Engineer: A proline sits in a loop at this site on YafP, a putative N-acetyltransferase from Planctomycetales. The target sequence is MPDVVPHIRRAQPQECTTISALGIRSKSHWNYSSQMMATFRSELTLLAEDIQKRRVYVVTIDNTIVGYYSLREIDSKAIELEHLFVDPDYLKRGYGSQMFHHAMEVIKSKGFSRLVIQSDPNASGFYEKLGIPLVKKISSSIPGRSIPCFEKILQTD

The starting 91-residue minibinder is SLERELEVFFKIHSIQSKIADALFKGGKKGVKKAEKLLKKLEKELKKNKKDMDPEYYEKKMELVEKNKDLIGKDPKKSHESFIEILRRPRK

This is the structural model for those sequences.
């Protein structure tokens, strides 16, 4: 039997509904209230044009999308890892780390020198284990919610 | 209190979502519904100003003022402005 190997590729615009549903499932895994999930739904809903405009990558197993990440350029030197989600049914299999490594290669190949991550508080441990420095916390527009911000200086000249 | 600030935040978010839905459905009925909801949004913002972060309040009032004319003149562009706000990361 051939081994199943995860594959990371650019998302296609027609996959926007699948990708959006995955992000919503992943976010809801942290047991947010329905009111909180309602506030996240719009930001987690990607349209076909969002896929075209942004750097969105999916990880697949047997053609099933089991995770995705997205990158947003801040300026010519800085880029944000905007989303990084793994389907809850596929957690603890290394796909998050694999997507992060792939994202770092993409970012370096494009010449960016600074990575920014504004993490869900529940995901901050993931970035801490990867050794990415926590540099500050910022206020969310949601009252009482503080967002850990990680930044990494990339040595790509 | 934090509970009150959250109640106001969720109420404002809900109205914004309904405006976007009305504009997406479009047509004369969708535009009229969005205009009615925009008036409701302004009213709720002013009513609850003391329970909001001042910068958040001012940004929402700017959104309201921008869209008072825009909903009627260019409903698609108005819809885009609400979708942009609703999609802004809150993490």
């Amino acid at each position: 039997m051939p081994d199943v190997v995860p594959h990371i590729r650019r998302a296609q615009p027609q996959e926007c509904t699948t990708i959006s549903a995955l992000g919503i499932r992943s976010k809801s895994h942290w047991n947010y209230s329905s009111q909180m999930m309602a506030t996240f739904r719009s930001e987690l809903t990607l349209l076909a044009e969002d896929i075209q405009k942004r750097r969105v990558y999916v990880v697949t197993i047997d053609n099933t999308i089991v995770g995705y990440y997205s990158l947003r350029e801040i300026d010519s030197k800085a880029i944000e890892l905007e989303h990084l989600f793994v389907d809850p049914d596929y957690l603890k299999r290394g796909y998050g780390s694999q997507m992060f490594h792939h994202a770092m290669e993409v970012i370096k190949s494009k010449g960016f020198s600074r990575l920014v991550i504004q993490s869900d508080p529940n995901a901050s441990g993931f970035y801490e284990k990867l050794g990415i420095p926590l540099v500050k916390k910022i206020s969310s527009s949601i009252p009482g919610r503080s967002i850990p911000c990680f930044e990494k200086i990339l040595q790509t000249d | 209190s934090l509970e009150r600030e959250l109640e106001v935040f969720f109420k404002i978010h809900s109205i914004q979502s309904k405006i976007a839905d009305a504009l997406f459905k479009g047509g004369k009925k969708g535009v009229k519904k969005a205009e009615k909801l925009l008036k409701k949004l302004e009213k709720e913002l002013k009513k609850n100003k003391k329970d909001m972060d001042p910068e958040y309040y001012e940004k929402k009032m700017e959104l309201v003022e921008k869209n008072k004319d825009l909903i009627g003149k260019d409903p698609k562009k108005s819809h885009e402005s609400f979708i942009e706000i609703l999609r802004r990361p809150r993490k």

How do they meet?

Analyst: The binder's first helix covers that proline, target Pro143, and reaches the target helix bearing Thr39. Its fourth helix and tail lie near the target's acidic Glu43 and Asp50. All structures and binding effects here, however plausible, are computed rather than measured.

Engineer: Assume tyrosine in place of binder Phe10, which packs on target Gln35, Met36 and Thr39, and glutamate in place of tail Arg90, which hydrogen-bonds to target Glu43, Ser140 and Ser141. Is binding predicted to drop?

Analyst: Yes, it is predicted to drop. Tyr10 keeps the packing, but Glu90 retains only the Ser140 bond while touching Phe40. An acid may sit poorly near Glu43.

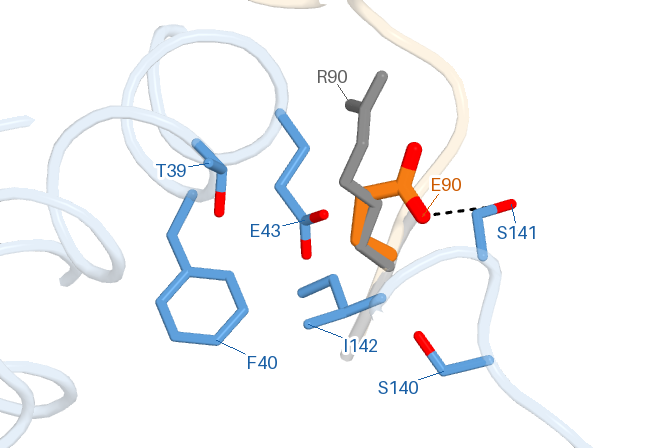
Glutamate in place of Arg90 by target Glu43, Ser140 and Ser141, with the old side chain gray, the new orange and the target blue. Here and below, any dashes link polar atoms that lie close in one sampled model; the text counts only contacts that most of the models share.

Engineer: Evaluate methionine in place of Leu2, which rests on target Pro143, arginine in place of Leu86, which grazes target Ser42, and glutamate in place of Lys91, which bonds to target Glu43 and Glu82.

Analyst: It probably underperforms the start badly, with no reliable placement on the target. Reversing a charge beside two glutamates is one possible cause.

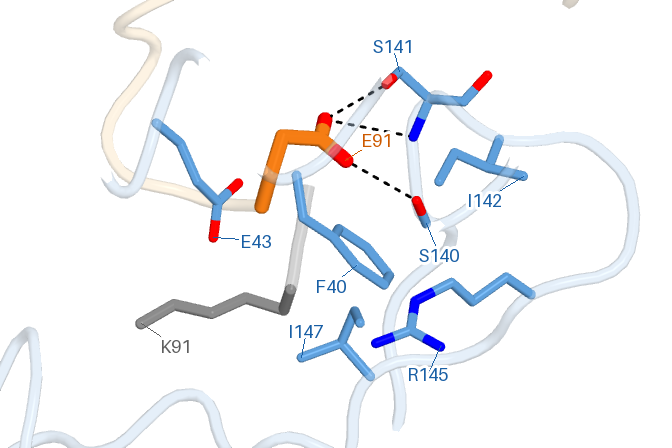
Glutamate in place of Lys91, with target Glu43, Arg145 and Ile147.

Engineer: Predict the affinity shift with lysine in place of Glu5, on target Pro143, arginine in place of Ile83, without steady contact from helix four, and arginine in place of Lys91, beside those glutamates.

Analyst: Upward; affinity likely rises, making this the running best. Arg83 forms a salt bridge with target Asp50, bonds to Thr45's backbone and packs on Leu47. That plausibly helps, though it is not isolated. Lys5 stays on Pro143, while Arg91 loses the lysine's bonds and nears the target's like-charged Arg72.

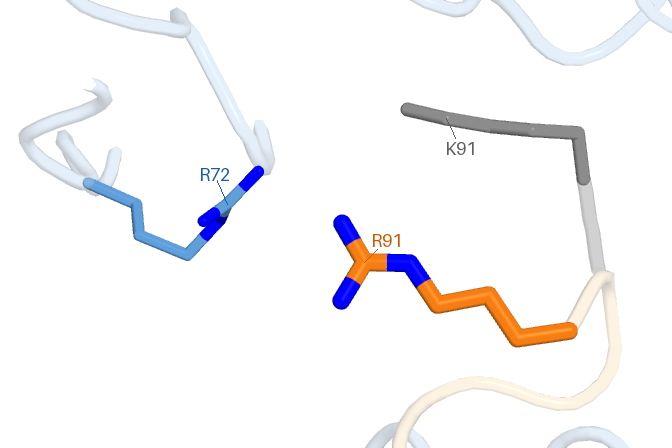
Arginine in place of Lys91 near target Arg72, with the old binder laid onto the new pose.

Engineer: Take arginine in place of Lys5, on target Pro143, proline in place of Arg83, paired with target Asp50, and phenylalanine in place of Leu86, on target Ser42. Which binds more tightly, variant or running best?

Analyst: The running best, by a wide predicted margin. The variant finds no dependable pose. Proline cannot supply the salt bridge and may distort helix four.

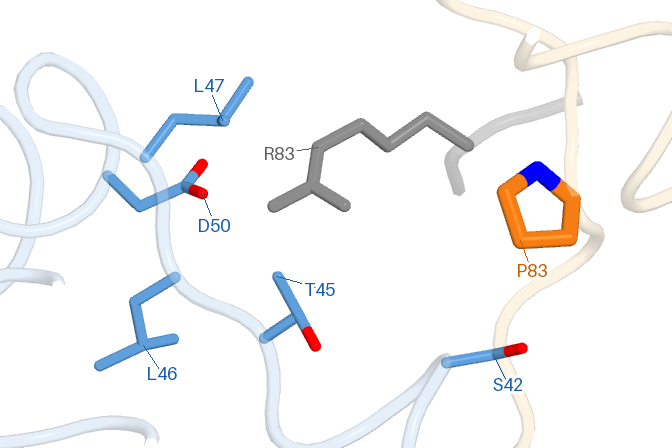
Proline in place of Arg83 near target Leu47 and Asp50, laid onto the earlier pose.

Engineer: Should I expect a boost from valine in place of Phe10, on target Gln35 and Met36, arginine in place of Pro89, against target Glu43 and Ser141, and tyrosine in place of Arg91, near target Arg72?

Analyst: No, expect a decline. Arg89 gains a salt bridge with Glu43, but Tyr91 makes only glancing contacts and Val10 loses Met36. Valine may be too short.

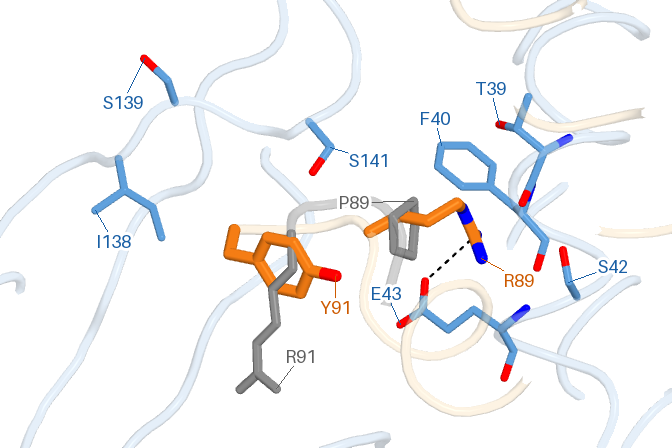
Arginine in place of Pro89 and tyrosine in place of Arg91, with target Glu43, Ile138 and Ser141.

Engineer: What would you anticipate from methionine in place of Phe10, on target Gln35 and Met36, and glutamate in place of Arg83, paired with target Asp50?

Analyst: A steep predicted decline. Met10 keeps both contacts, whereas Glu83 has no steady partner. Repulsion from Asp50 is the likelier culprit.

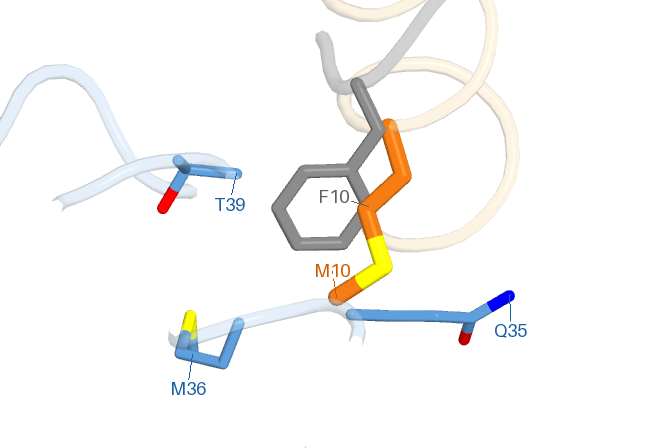
Methionine in place of Phe10, with target Gln35, Met36 and Thr39.

Engineer: Assume lysine in place of Glu35 and tyrosine in place of Lys60, in binder helices two and three without steady contacts, plus phenylalanine in place of Arg91, near target Arg72. Is binding predicted to drop?

Analyst: No, it's predicted to rise, and all three carry forward. Phe91 packs on target Glu43, Tyr60 brushes Ser141, and Lys35 makes no lasting contact. Binder Arg87 also pairs with target Glu82. Trading repulsion for packing at the tail may contribute.

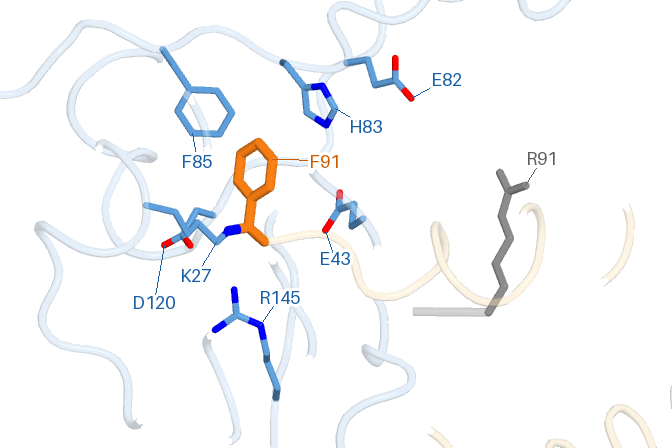
Phenylalanine in place of Arg91 near target Glu43 and Glu82, with the old binder laid onto the new pose.

Engineer: Evaluate glutamate in place of Leu2, on target Pro143, lysine in place of Tyr60, grazing target Ser141, and aspartate in place of Phe9, which spans target Thr39, Ser141, Ile142 and Pro143.

Analyst: It probably falls far below the running best, with no convincing pose. Burying acids against a largely nonpolar patch would be costly.

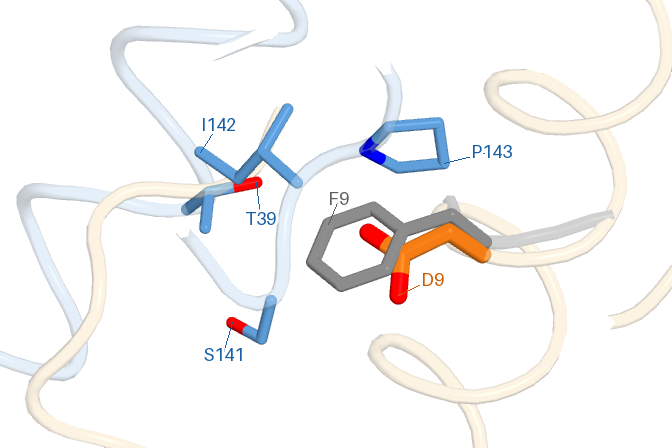
Aspartate in place of Phe9 near target Ile142 and Pro143, laid onto the earlier pose.

Engineer: Predict the shift with asparagine in place of Ser17 and aspartate in place of Arg88, which skim target Ser42 and Ser141 respectively.

Analyst: Downward; affinity likely drops. Asn17 gains a hydrogen bond to Ser42, and Asp88 loses a marginal contact. The contacts don't explain this decline.

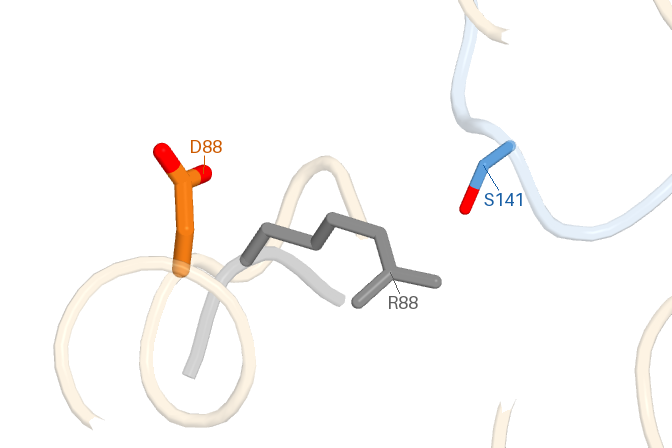
Aspartate in place of Arg88, with target Ser141.

Engineer: Take methionine in place of Phe9, spanning target Thr39 and the proline loop, and serine in place of Arg88, skimming target Ser141. Which binds more tightly?

Analyst: The running best is predicted to. Met9 keeps Ile142 and Pro143 but loses Thr39 and Ser141, and Ser88 has no steady contact. A flexible chain may fill this space less well than a ring.

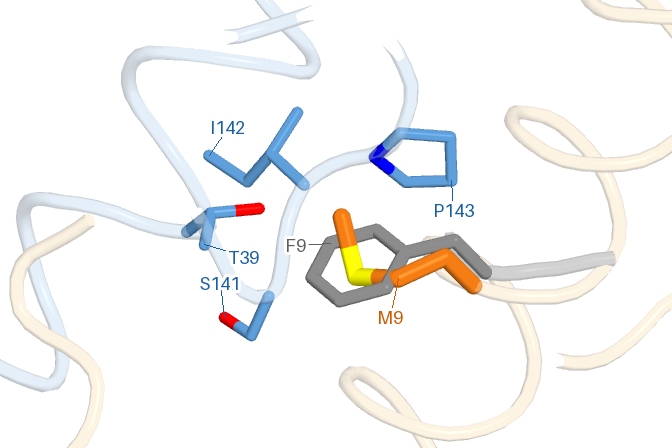
Methionine in place of Phe9, with target Thr39, Ser141, Ile142 and Pro143.

Engineer: Should I expect a boost from glutamate in place of Leu6, on target Pro143, aspartate in place of Phe10, on target Met36, and aspartate in place of Arg83, paired with target Asp50?

Analyst: No, expect a large decline, with no settled pose. Acids replace two hydrophobic contacts and a salt bridge, and any of these could be responsible.

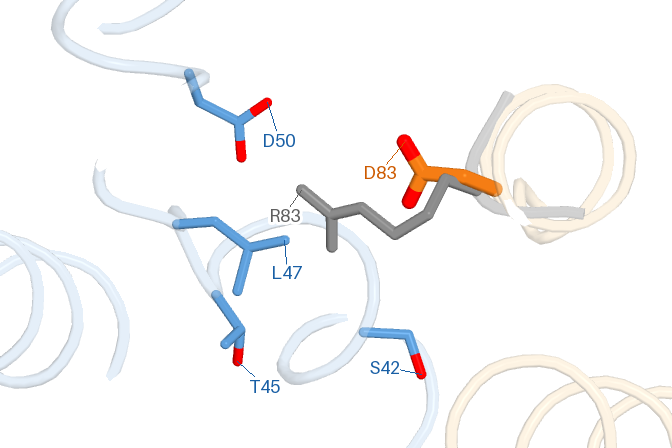
Aspartate in place of Arg83 near target Leu47 and Asp50, laid onto the earlier pose.

Engineer: What about isoleucine in place of Phe10, on target Gln35 and Met36, phenylalanine in place of Arg83, paired with target Asp50, and asparagine in place of Arg90, now paired with target Glu80?

Analyst: I anticipate a sharp decline. Ile10 loses Met36, Phe83 finds no steady partner, and Asn90 only packs on Phe40. Losing both salt bridges probably matters.

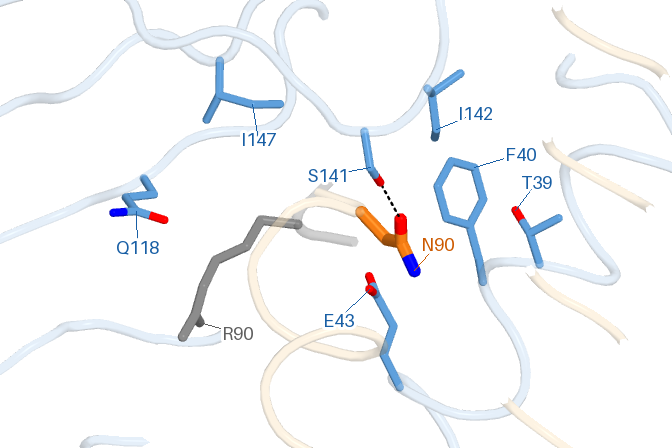
Asparagine in place of Arg90, with target Phe40, Gln118 and Ile147.

Engineer: Assume phenylalanine in place of Leu2, aspartate in place of Phe10 and methionine in place of Leu86, which pack on target Pro143, Met36 and Ser42 respectively. Is binding predicted to drop?

Analyst: Yes, it is predicted to drop heavily, leaving no trustworthy pose. Asp10 is my main suspect, since the other substitutions stay hydrophobic.

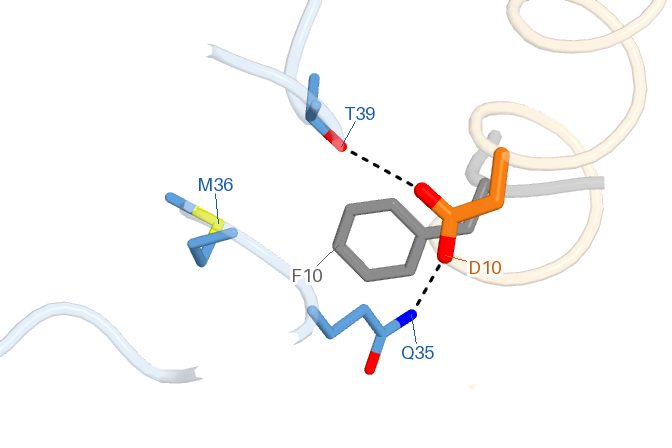
Aspartate in place of Phe10, with target Gln35, Met36 and Thr39.

Engineer: Evaluate aspartate in place of Phe9, on the target's proline loop, serine in place of His13, which touches target Thr39 and bonds to Ser42, and tryptophan in place of Ser17, skimming that same serine.

Analyst: It probably underperforms the running best severely, and its placement is uncertain. Removing two rings likely strips the first helix of much of its packing.

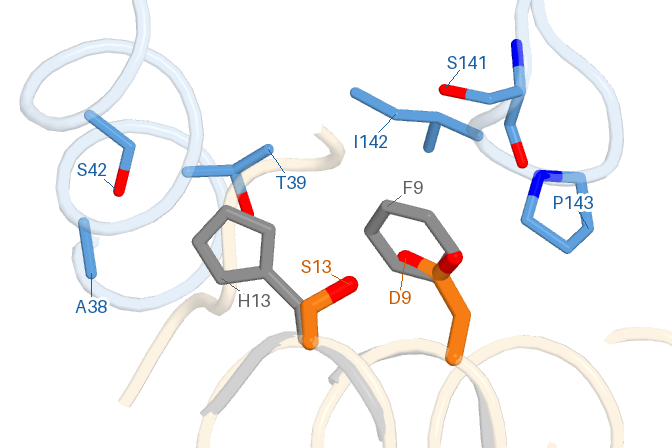
Aspartate in place of Phe9 and serine in place of His13 near target Thr39, Ser42 and Pro143, laid onto the earlier pose.

Engineer: Predict the shift with tyrosine in place of Phe9, spanning target Thr39 and the proline loop, and tryptophan in place of Tyr56, on target Ser141.

Analyst: Downward; affinity likely drops. Both keep their partners, although binder Leu86 leaves target Ser42. The contacts say little, but the added bulk may fit poorly.

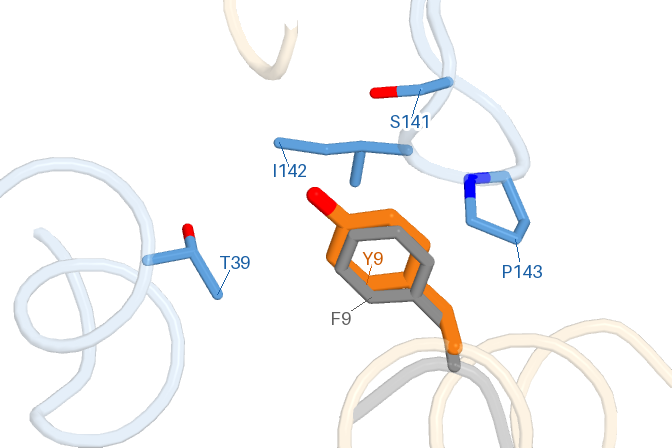
Tyrosine in place of Phe9, with target Thr39, Ile142 and Pro143.

Engineer: Take phenylalanine in place of Leu6, on target Pro143, and asparagine in place of Arg87, paired with target Glu82 near Arg54. Which binds more tightly?

Analyst: The prediction favors the running best. Phe6 adds Ile142 and Asn87 bonds to Ser42, but the salt bridge goes, and binder Phe24 leaves target Leu47. Those losses may outweigh the gains.

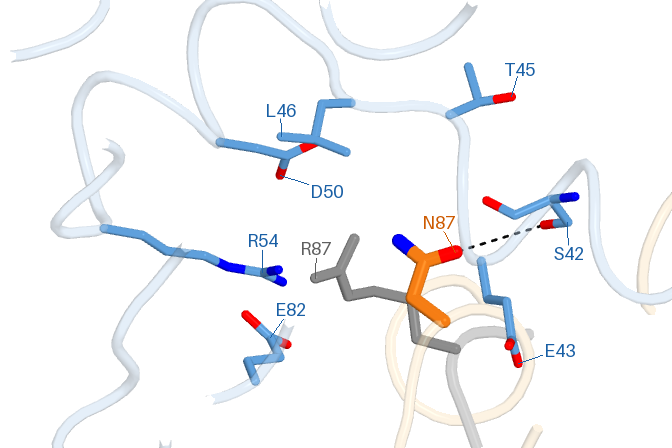
Asparagine in place of Arg87, with target Ser42, Arg54 and Glu82.

Engineer: Should I expect a boost from leucine in place of binder Glu42, without steady contact, and valine in place of Pro89, now on target Thr39 and Ile142?

Analyst: Yes, a boost is likely, and this becomes the running best. Leu42 stays off the interface and Val89 merely brushes Ser141, so their contacts don't explain it. Binder Ser17 gains a bond to target Ser42, and the tail may settle differently.

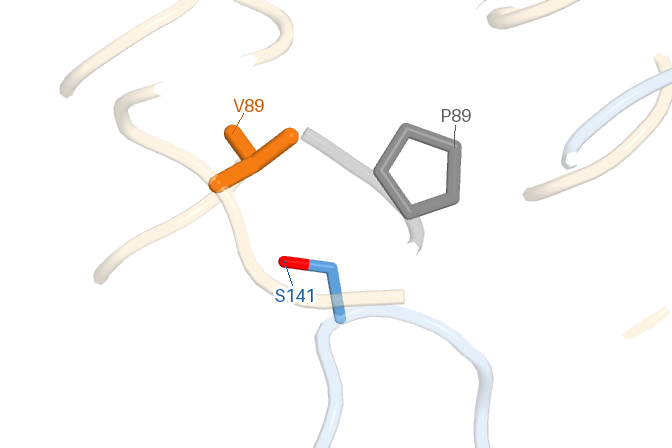
Valine in place of Pro89 near target Ser141, with the old binder laid onto the new pose.

Engineer: What would you anticipate from phenylalanine in place of Arg87, paired with target Glu82, and alanine in place of Phe91, now against target Thr39, Phe40, Glu43, Ser141 and Ile142?

Analyst: A predicted decline. Phe87 packs on Glu43 and Asp50 but cannot form a salt bridge. Ala91 keeps a backbone bond to Arg145 yet packs only on Phe40. Both losses could contribute.

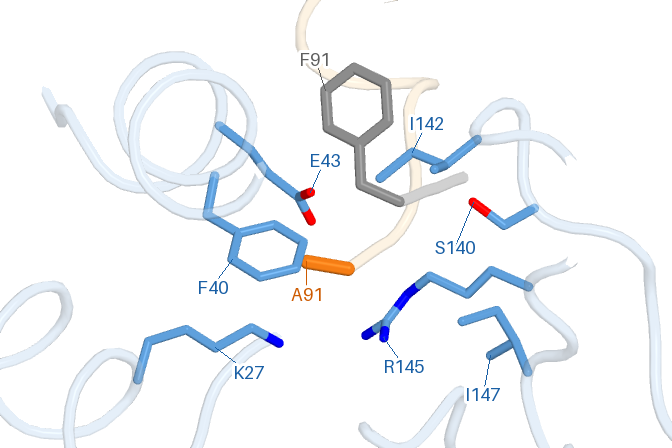
Alanine in place of Phe91, with target Phe40, Glu43, Ile142 and Arg145.

Engineer: Which design is best overall?

Analyst: The one carrying Lys5, Lys35, Leu42, Tyr60, Arg83, Val89 and Phe91. It is predicted to bind far better than the start, with a confidently modelled interface. Its sequence is SLERKLEVFFKIHSIQSKIADALFKGGKKGVKKAKKLLKKLLKELKKNKKDMDPEYYEKYMELVEKNKDLIGKDPKKSHESFREILRRVRF

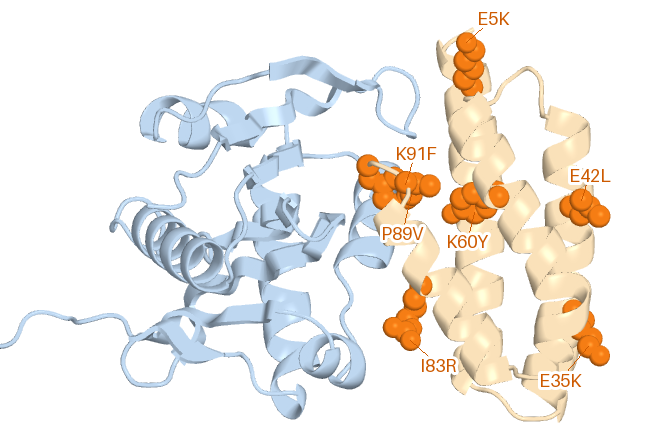
The final complex, with the target pale blue, the binder pale orange and side chains that differ from the start as orange spheres.

Engineer: What does this target want from a binder?

Analyst: The predictions favor a hydrophobic first helix, with Leu2 and Leu6 on target Pro143, Phe9 spanning target Thr39 and that loop, and Phe10 on target Met36. Binder His13 and Ser17 supply hydrogen bonds to target Ser42. Helix four does best with arginines at 83 and 87, reaching target Asp50 and Glu82. In the tail, the predictions favor Arg90 bonding to target Gln118 and the loop, and Phe91 packing by target Phe40 and Ile142.

They disfavor acids on the first helix's contact face or at 83, 90 and 91, proline in helix four, and smaller side chains at 9 and 10. Every substitution comes with others, so each preference remains an inference.